The target is an ASCH domain-containing protein from Mesangiospermae.

Target sequence: MHQPWASLLVHGIKRVEGRSWPSPITGRLWIHAASKVPDPDTIKAMEDFYREIYALNGITQIEFPDHYPVSRLLGCVEVVGCVRSQELVCWEDVPESVRLEGLTDFCWLCENPQKLVVPFEMRGYQGVYNLERRIYDGAVRGLSPIQGPLPVKFPLPDPRDPFSLKPGSLTFGSSKSAVQKNPKCYSSNSRGSSCSYSVFKERP

Starting nanobody, numbered sequentially along its chain: EVQLVESGGGLVQPGRSLTLSCAASGFTISNRAMGWYRQAPGKQRELVAAILGGGTKYADSVKGRFTISRDNAKNSIYLQMNSLRPEDTALYYCAAEGDDGRSNYWGQGTQVTVSS

Modelled complex:
Amino acid sequence: MHQPWASLLVHGIKRVEGRSWPSPITGRLWIHAASKVPDPDTIKAMEDFYREIYALNGITQIEFPDHYPVSRLLGCVEVVGCVRSQELVCWEDVPESVRLEGLTDFCWLCENPQKLVVPFEMRGYQGVYNLERRIYDGAVRGLSPIQGPLPVKFPLPDPRDPFSLKPGSLTFGSSKSAVQKNPKCYSSNSRGSSCSYSVFKERP
Amino acid sequence: EVQLVESGGGLVQPGRSLTLSCAASGFTISNRAMGWYRQAPGKQRELVAAILGGGTKYADSVKGRFTISRDNAKNSIYLQMNSLRPEDTALYYCAAEGDDGRSNYWGQGTQVTVSS
């Protein structure tokens, strides 16, 4: 995962990982910071983005990471599900700031961030891959739980189905009722999604 | 230079089969999320089949009929499409996860038309 998103995720500031593909797993996802040094303008833009969306939930003070290390294992999160962006933006049961993180086709829903007390250098690979058992056993001992500014627990759409957090599990395109309860998700005449892109008009 | 080149589209009768091919150049496809999207006229582009990290996923409308595969030696992916239906008519795109995981490399698409 590239910086600054890798550090934002393990610090619990970022709660949704937006990807072009569905999550291959549920459960513990280890976060490796790629070798690409983040552009300072990109860091500023992302920190400003999170300040703005958290302010919609009344949170005005956020402690961002002091630096964004590269080529290191940083920590882990729990992927509890994967939904479509159209489903997330109309999901009234999650905080507004979380719904605004859904910018890509697939939203990986992340809970329980844990940071390595000492991030350590290791080689990363493209995609989702298994840690070596030796690295895993050492890393798990070095985890410290972390709370972001507004921790989230994604509610199960069907309490009897532990897999109800999957693409297509949150219906909205054929149902008017789900949109009508949230003013930011209500249907508009010709704008497509009722939870329109206009909520993100402050992108850099 | 990254390229994805699709082939194998065409006009077929309902119930017949096609195999789509996608050859990648400029990167190695190993362990990369890749797959097939399709766009029918008047519809949004939809994910059809994906090879992810160690498994495969399919749209519900194609499960049991379509099979995605990867050949690392040829740096290519394939979509075997069996029992084709008129509703499978679309422009089929090969896609690969970009380096940031937030964007894709796209092919130009290959047309599949299922008609009597």

Every structure and outcome described here is a computed prediction, and none rests on a binding measurement.

## Trial 1: Position 55

What happens when the binder's CDR2 changes from G to I at position 55?

Result: The mutation is predicted to boost binding and enters the working design. Glycine makes no lasting contact here, whereas isoleucine rests against target P24, and binder K57 gains a hydrogen bond to the backbone of target S23. The benefit probably comes from covering the nonpolar proline ring with a hydrophobic side chain.

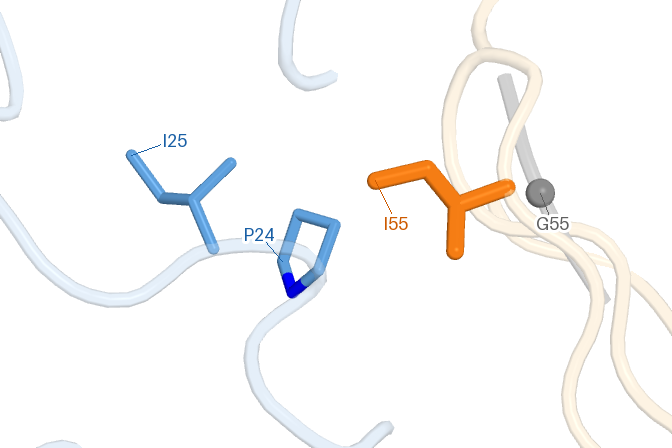
G to I at position 55, with the old residue in gray, the new side chain in orange and target P24 and I25 in blue. Here and below, any dashes link polar atoms that lie close in one sampled model; the text goes by what most predictions agree on, which may be fewer bonds.

## Trial 2: Position 53

How does a nearby CDR2 mutation, G to N at position 53, fare?

Result: It ranks far lower, so the working design keeps G53. That glycine only grazes target V128, and with asparagine the binder cannot be placed reliably on the target. The loop may need glycine's small size or backbone freedom, though the contacts do not establish this.

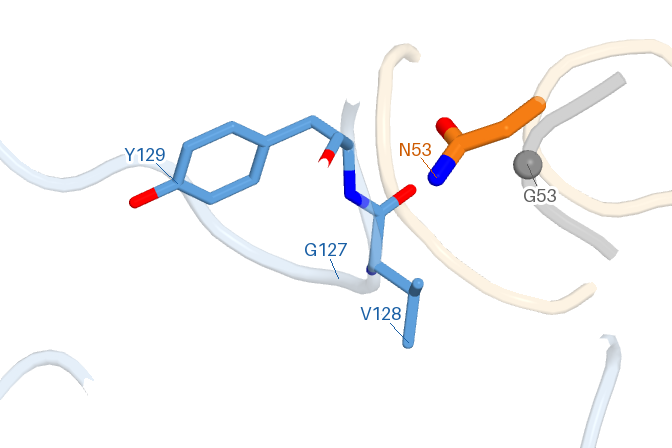
G to N at position 53, with the variant laid onto the earlier pose beside target G127, V128 and Y129.

## Trial 3: Positions 31, 52 and 95

What follows from combining N to V at position 31 in CDR1, L to N at position 52 in CDR2 and A to G at position 95 in CDR3?

Result: The combination is computed to be highly unfavorable and is dropped. In the working design, binder L52 lies against target W21, P22 and P24, binder A95 also meets W21, and binder N31 skims target Q126 through Y129. The variant has no dependable bound structure. Removing nonpolar surface around target W21 is a plausible cause, but no single mutation can be blamed.

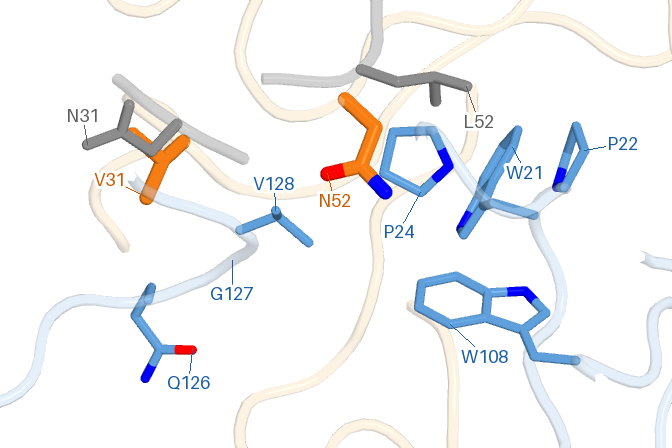
L to N at position 52 and N to V at position 31, with target W21, P22, P24 and Q126 through V128.

## Trial 4: Positions 53 and 101

What if G to N at position 53 is paired with G to Q at position 101 in CDR3?

Result: The pair is expected to hurt binding, and the working design stands. Binder N53 hydrogen-bonds to the backbone of target V128. Binder Q101 lies along target R19 and hydrogen-bonds to it, while keeping a backbone link to target S20. However, binder L52 loses touch with target W21, which may outweigh the new bonds.

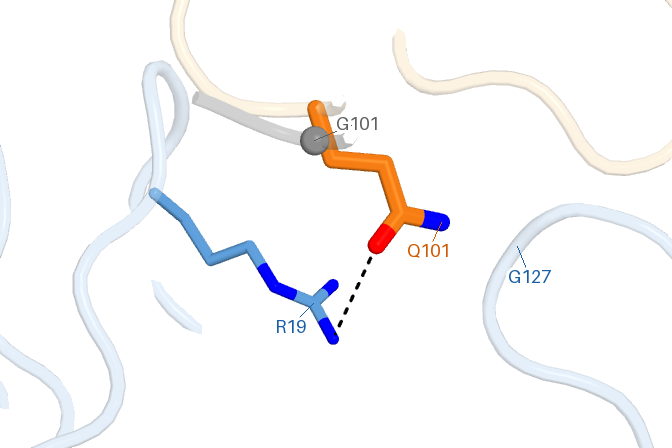
G to Q at position 101, shown with target R19 and G127.

## Trial 5: Position 57

How does the binder respond to K to F at position 57 in CDR2?

Result: This variant is predicted to bind worse and is set aside. Lysine's hydrogen bond to the backbone of target S23 gives way to a ring contact with target P22. The binder also shifts, and its G101 and S103 lose backbone hydrogen bonds with target S20. In this setting, the new packing apparently fails to repay those losses.

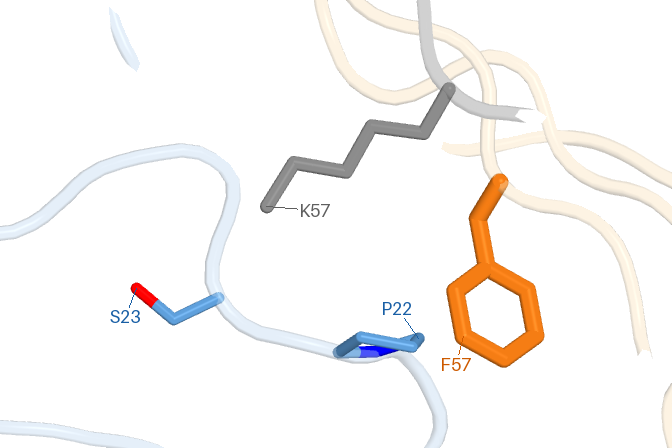
K to F at position 57, beside target P22 and S23.

## Trial 6: Positions 34, 52 and 103

What is the joint effect of M to E at position 34 in CDR1, L to F at position 52 in CDR2 and S to A at position 103 in CDR3?

Result: Together they are predicted to diminish binding, and none is kept. Binder F52 meets target W21, P22 and P24 just as leucine does, and position 34 still only brushes W21. Binder A103 lacks serine's backbone hydrogen bond to target S20. That loss could matter, as could a charge at position 34, which usually points into a nanobody's core.

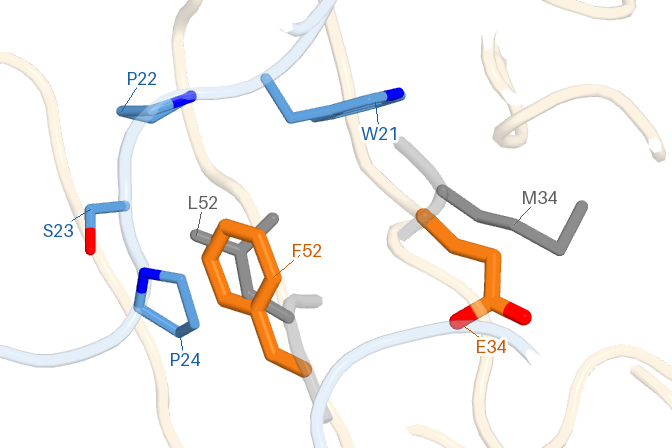
L to F at position 52 and M to E at position 34, with target W21 through P24.

## Trial 7: Position 34

What does M to V at position 34 do alone?

Result: The variant ranks lower, so methionine stays. Neither side chain has much contact with target W21, yet the binder moves and its I55 comes away from target P24. The effect seems indirect: methionine may support the binding loops from within the fold.

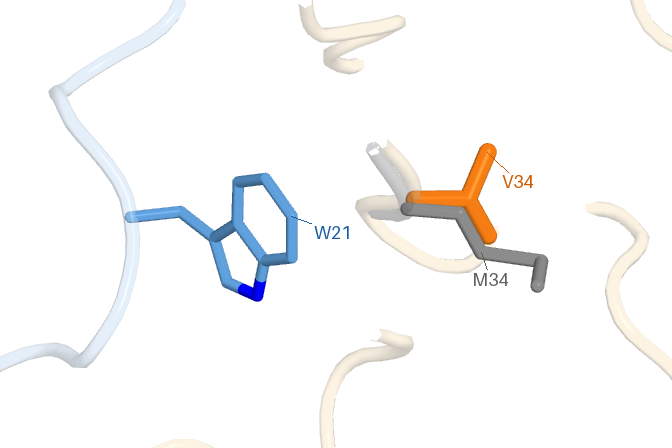
M to V at position 34 near target W21, with the old binder laid onto the new pose.

## Trial 8: Positions 35 and 104

How do G to A at position 35 in CDR1 and N to Q at position 104 in CDR3 perform together?

Result: They are expected to hurt binding severely and are discarded. Binder N104 hydrogen-bonds to target S20 and W21 and rests on the tryptophan, which binder G35 lightly touches. No trustworthy placement emerges for the variant. Each mutation adds just one carbon, suggesting little spare room around target W21, although their effects cannot be separated.

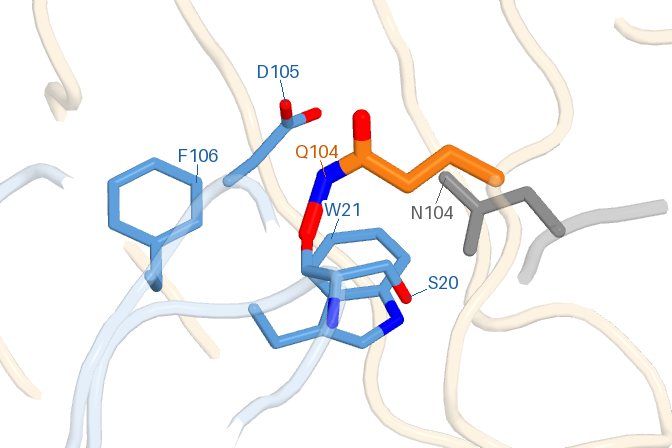
N to Q at position 104, with target S20, W21, D105 and F106.

## Trial 9: Position 102

What comes of R to H at position 102 in CDR3?

Result: The mutation is computed to be unfavorable, and arginine remains. Although binder R102 sits near the like charge of target K14, it forms a salt bridge with target E17, hydrogen-bonds to the backbone of target G18 and leans on target T104. The shorter, mostly neutral histidine makes only glancing contacts, and binder G101 loses its backbone pairing with target S20. Any relief from repulsion seems too small to compensate.

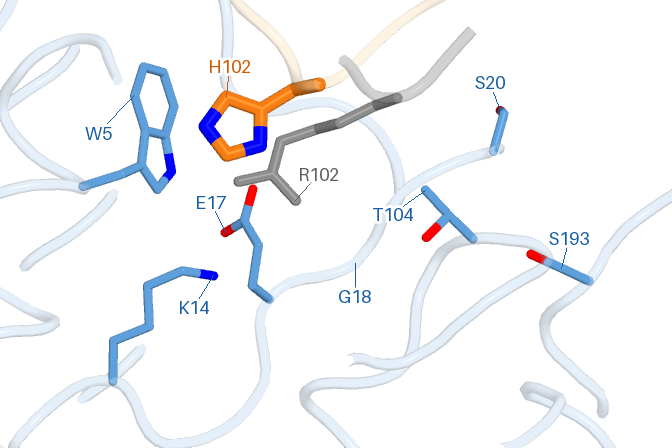
R to H at position 102, among target W5, K14, E17, G18 and T104.

## Trial 10: Position 101

How does G to Q at position 101 fare by itself?

Result: It is expected to help binding and joins the working design. Glutamine keeps the backbone pairing with target S20 and adds both packing and a hydrogen bond to target R19. The binder shifts and its E97 loses a salt bridge to that arginine, apparently an affordable price. Trial 4 differs only by also carrying N53, which points to that asparagine as the liability there.

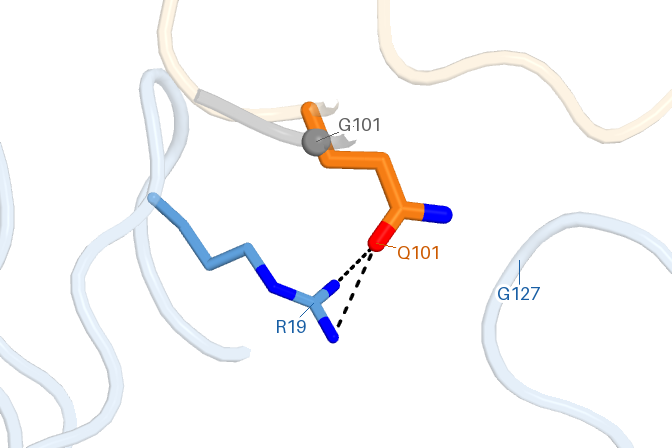
G to Q at position 101, next to target R19 and G127.

## Trial 11: Positions 52, 56 and 57

What happens when CDR2 takes L to V at position 52, T to I at position 56 and K to F at position 57?

Result: This variant is predicted to bind better and becomes the working design. Binder V52 keeps target W21 and P24 but releases P22. Where threonine has no stable contact, binder I56 pairs its backbone with target F200 and rests against F200 and E202. Binder F57, replacing a lysine that by now only skims target S23, reaches target P22, P24, Y197 and V199.

The binder repositions, bringing its framework Y37 to the backbone of target S20 and its L47 to target F106 and Y197, while CDR3 gives up some contacts with target S20 and T104. Since F57 alone ranks lower in trial 5, its value probably depends on its surroundings. Perhaps the smaller V52 makes room for the ring.

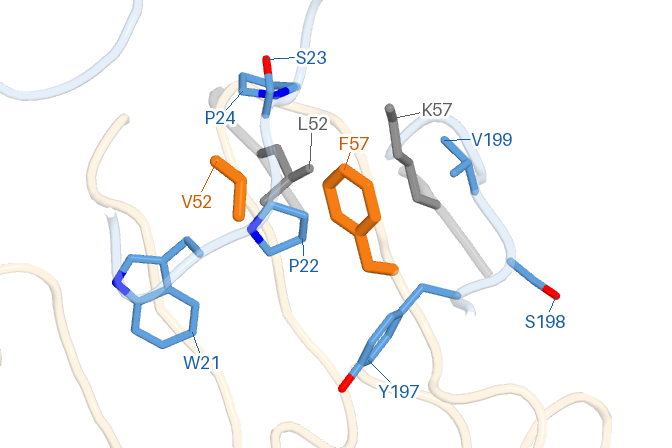
K to F at position 57 and L to V at position 52, with target W21 through P24 and Y197 through V199.

## Trial 12: Positions 33 and 59

Where do A to P at position 33 in CDR1 and A to L at position 59 in CDR2 leave the design?

Result: It ranks higher, and both mutations are carried forward. Binder P33 retains alanine's contact with target W21 and adds target G127, while binder L59 offers target Y197 a larger nonpolar side chain. In the binder's framework, Q44 gains a hydrogen bond to target Q86, R45 a salt bridge to target D105, and D60 contact with target Y197. Binder Y37, L47 and F57 each lose some packing. The gain may reflect this broader resettling, and neither mutation can claim it alone.

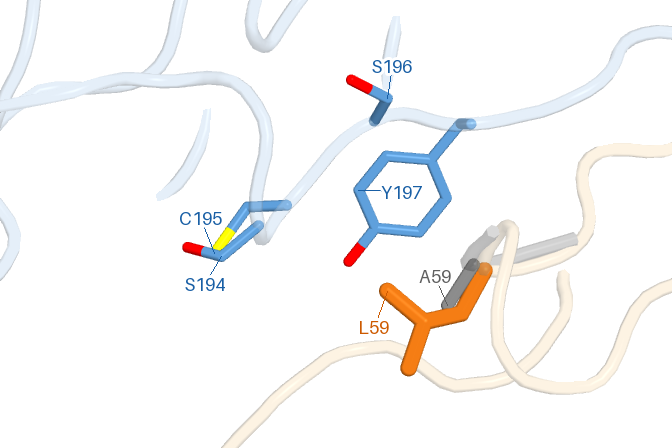
A to L at position 59, beside target S194 through Y197.

## Trial 13: Position 99

What is the effect of D to Y at position 99 in CDR3?

Result: Predicted binding is essentially unchanged, and the working design keeps aspartate. Binder D99 makes a backbone hydrogen bond to target H2, whereas tyrosine merely brushes target H2 and Q126. The bond appears to count for little, and the ring finds no close partner.

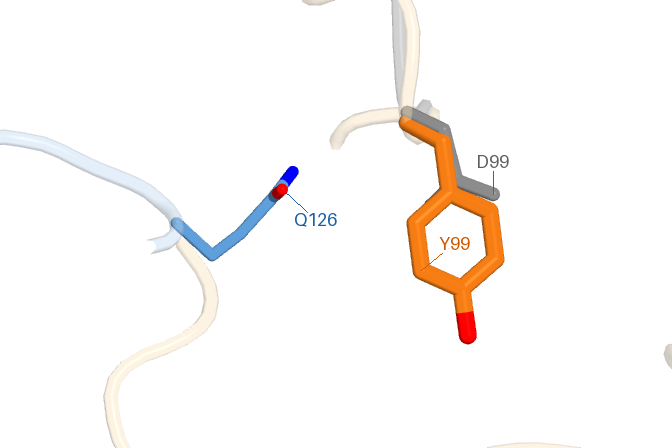
D to Y at position 99, near target Q126.

## Trial 14: Position 57

How does F to R at position 57 compare with the working design?

Result: It is predicted to diminish binding sharply, so phenylalanine stays. Arginine still meets target P22 and V199 and adds a hydrogen bond to the backbone of target S23. It loses target P24, however, and binder D100 parts from target H2. In this pose, the proline and valine patch probably suits a flat nonpolar ring better than a flexible, charged chain.

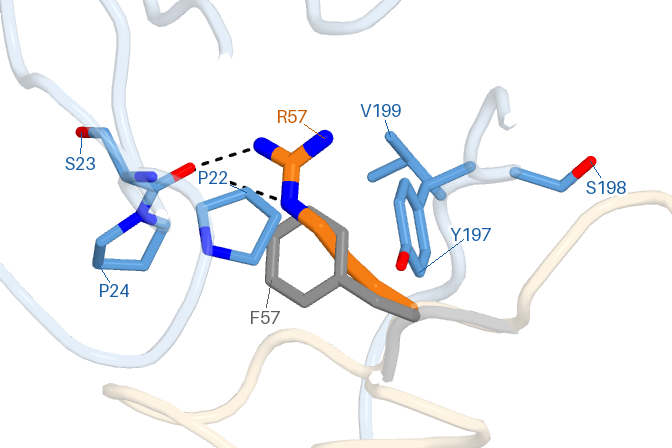
F to R at position 57, with target P22 through P24 and Y197 through V199.

## Trial 15: Positions 59 and 95

What do L to R at position 59 and A to K at position 95 do together?

Result: The pair is computed to be strongly unfavorable and is not adopted. Binder R59 stays against target Y197 and hydrogen-bonds to it and to the backbone of target S194, but approaches the positive target R84. Binder K95 keeps contact with target W21 and adds a hydrogen bond to target S20. Meanwhile, binder Q44, R45 and E97 lose their polar links to target Q86, D105 and W21, respectively. Charge repulsion and crowding beside the tryptophan could both contribute.

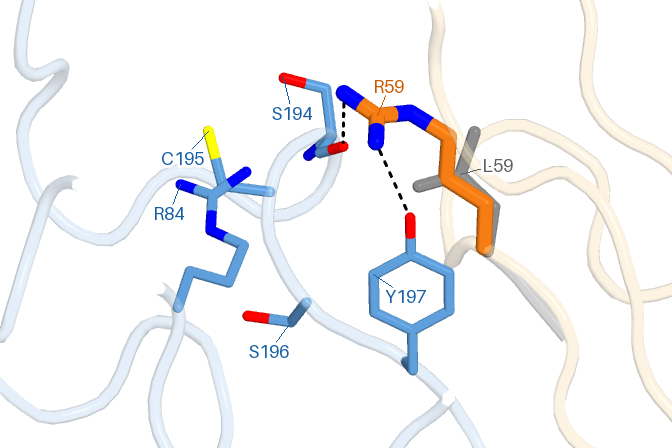
L to R at position 59, with target R84 and S194 through Y197.

## Trial 16: Positions 55, 57 and 102

What follows from I to D at position 55, F to Y at position 57 and R to I at position 102?

Result: The variant is predicted to bind far worse, leaving the working design as it is. Binder D55 scarcely reaches target P24, and binder Y57 keeps target P22 but trades P24 and V199 for F106. Binder I102 meets target H2, whereas arginine lies on target W5, near K14. As the pose shifts, binder Y37 gains target W21, but binder R32, P33 and L47 lose links to target Q126, G127 and Y197. Uncovering target P24 is one likely cost among these entangled changes.

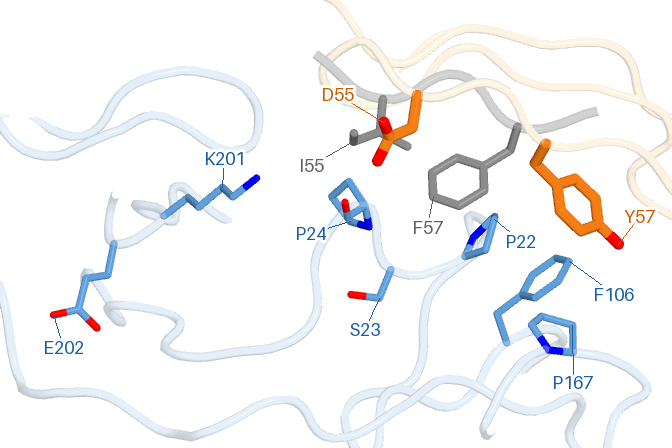
F to Y at position 57 and I to D at position 55, with target P22 through P24, F106, K201 and E202.

## What the predictions favor

The best design overall comes from trial 12 and ranks far higher than the start. It carries the new residues P33, V52, I55, I56, F57, L59 and Q101.

Final sequence: EVQLVESGGGLVQPGRSLTLSCAASGFTISNRPMGWYRQAPGKQRELVAAIVGGIIFYLDSVKGRFTISRDNAKNSIYLQMNSLRPEDTALYYCAAEGDDQRSNYWGQGTQVTVSS

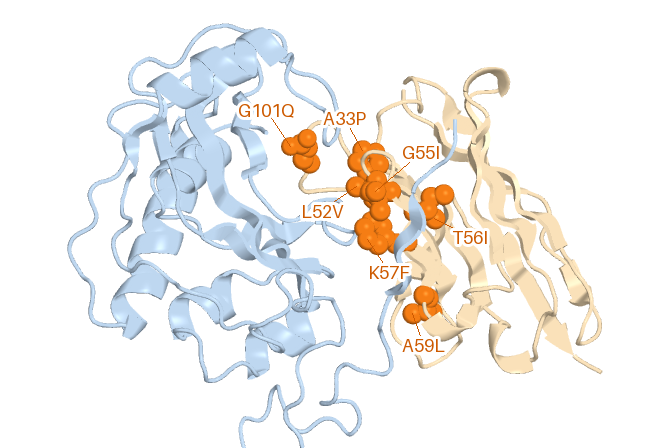
The final complex, with the target in pale blue, the binder in pale orange and the side chains that differ from the start as orange spheres.

The predictions favor a snug, largely nonpolar enclosure for target W21, built from binder P33, L47, A50, V52 and A95 and edged by hydrogen bonds from E97 and N104. Next to it, target P22 and P24 suit hydrophobic cover: isoleucine at binder position 55 and, alongside V52 and I56, phenylalanine at 57. Binder I56, F57 and L59 extend this packing along the target strand from Y197 to F200, where binder I56 and Y58 also pair backbone to backbone.

Polar side chains are favored where they find matching partners, as binder E97 and Q101 do with target R19, binder R45 with target D105, and binder Q44 with target Q86.

The predictions argue against replacing binder G53 or M34, putting histidine at 102, or exchanging F57 for arginine. Less certainly, because these mutations come in groups, they disfavor charges at binder positions 55, 59 and 95, a polar residue at 52, and extra bulk at 35 and 104. Added hydrogen bonds are not expected to help when they come at the expense of nonpolar packing around target W21 and P24.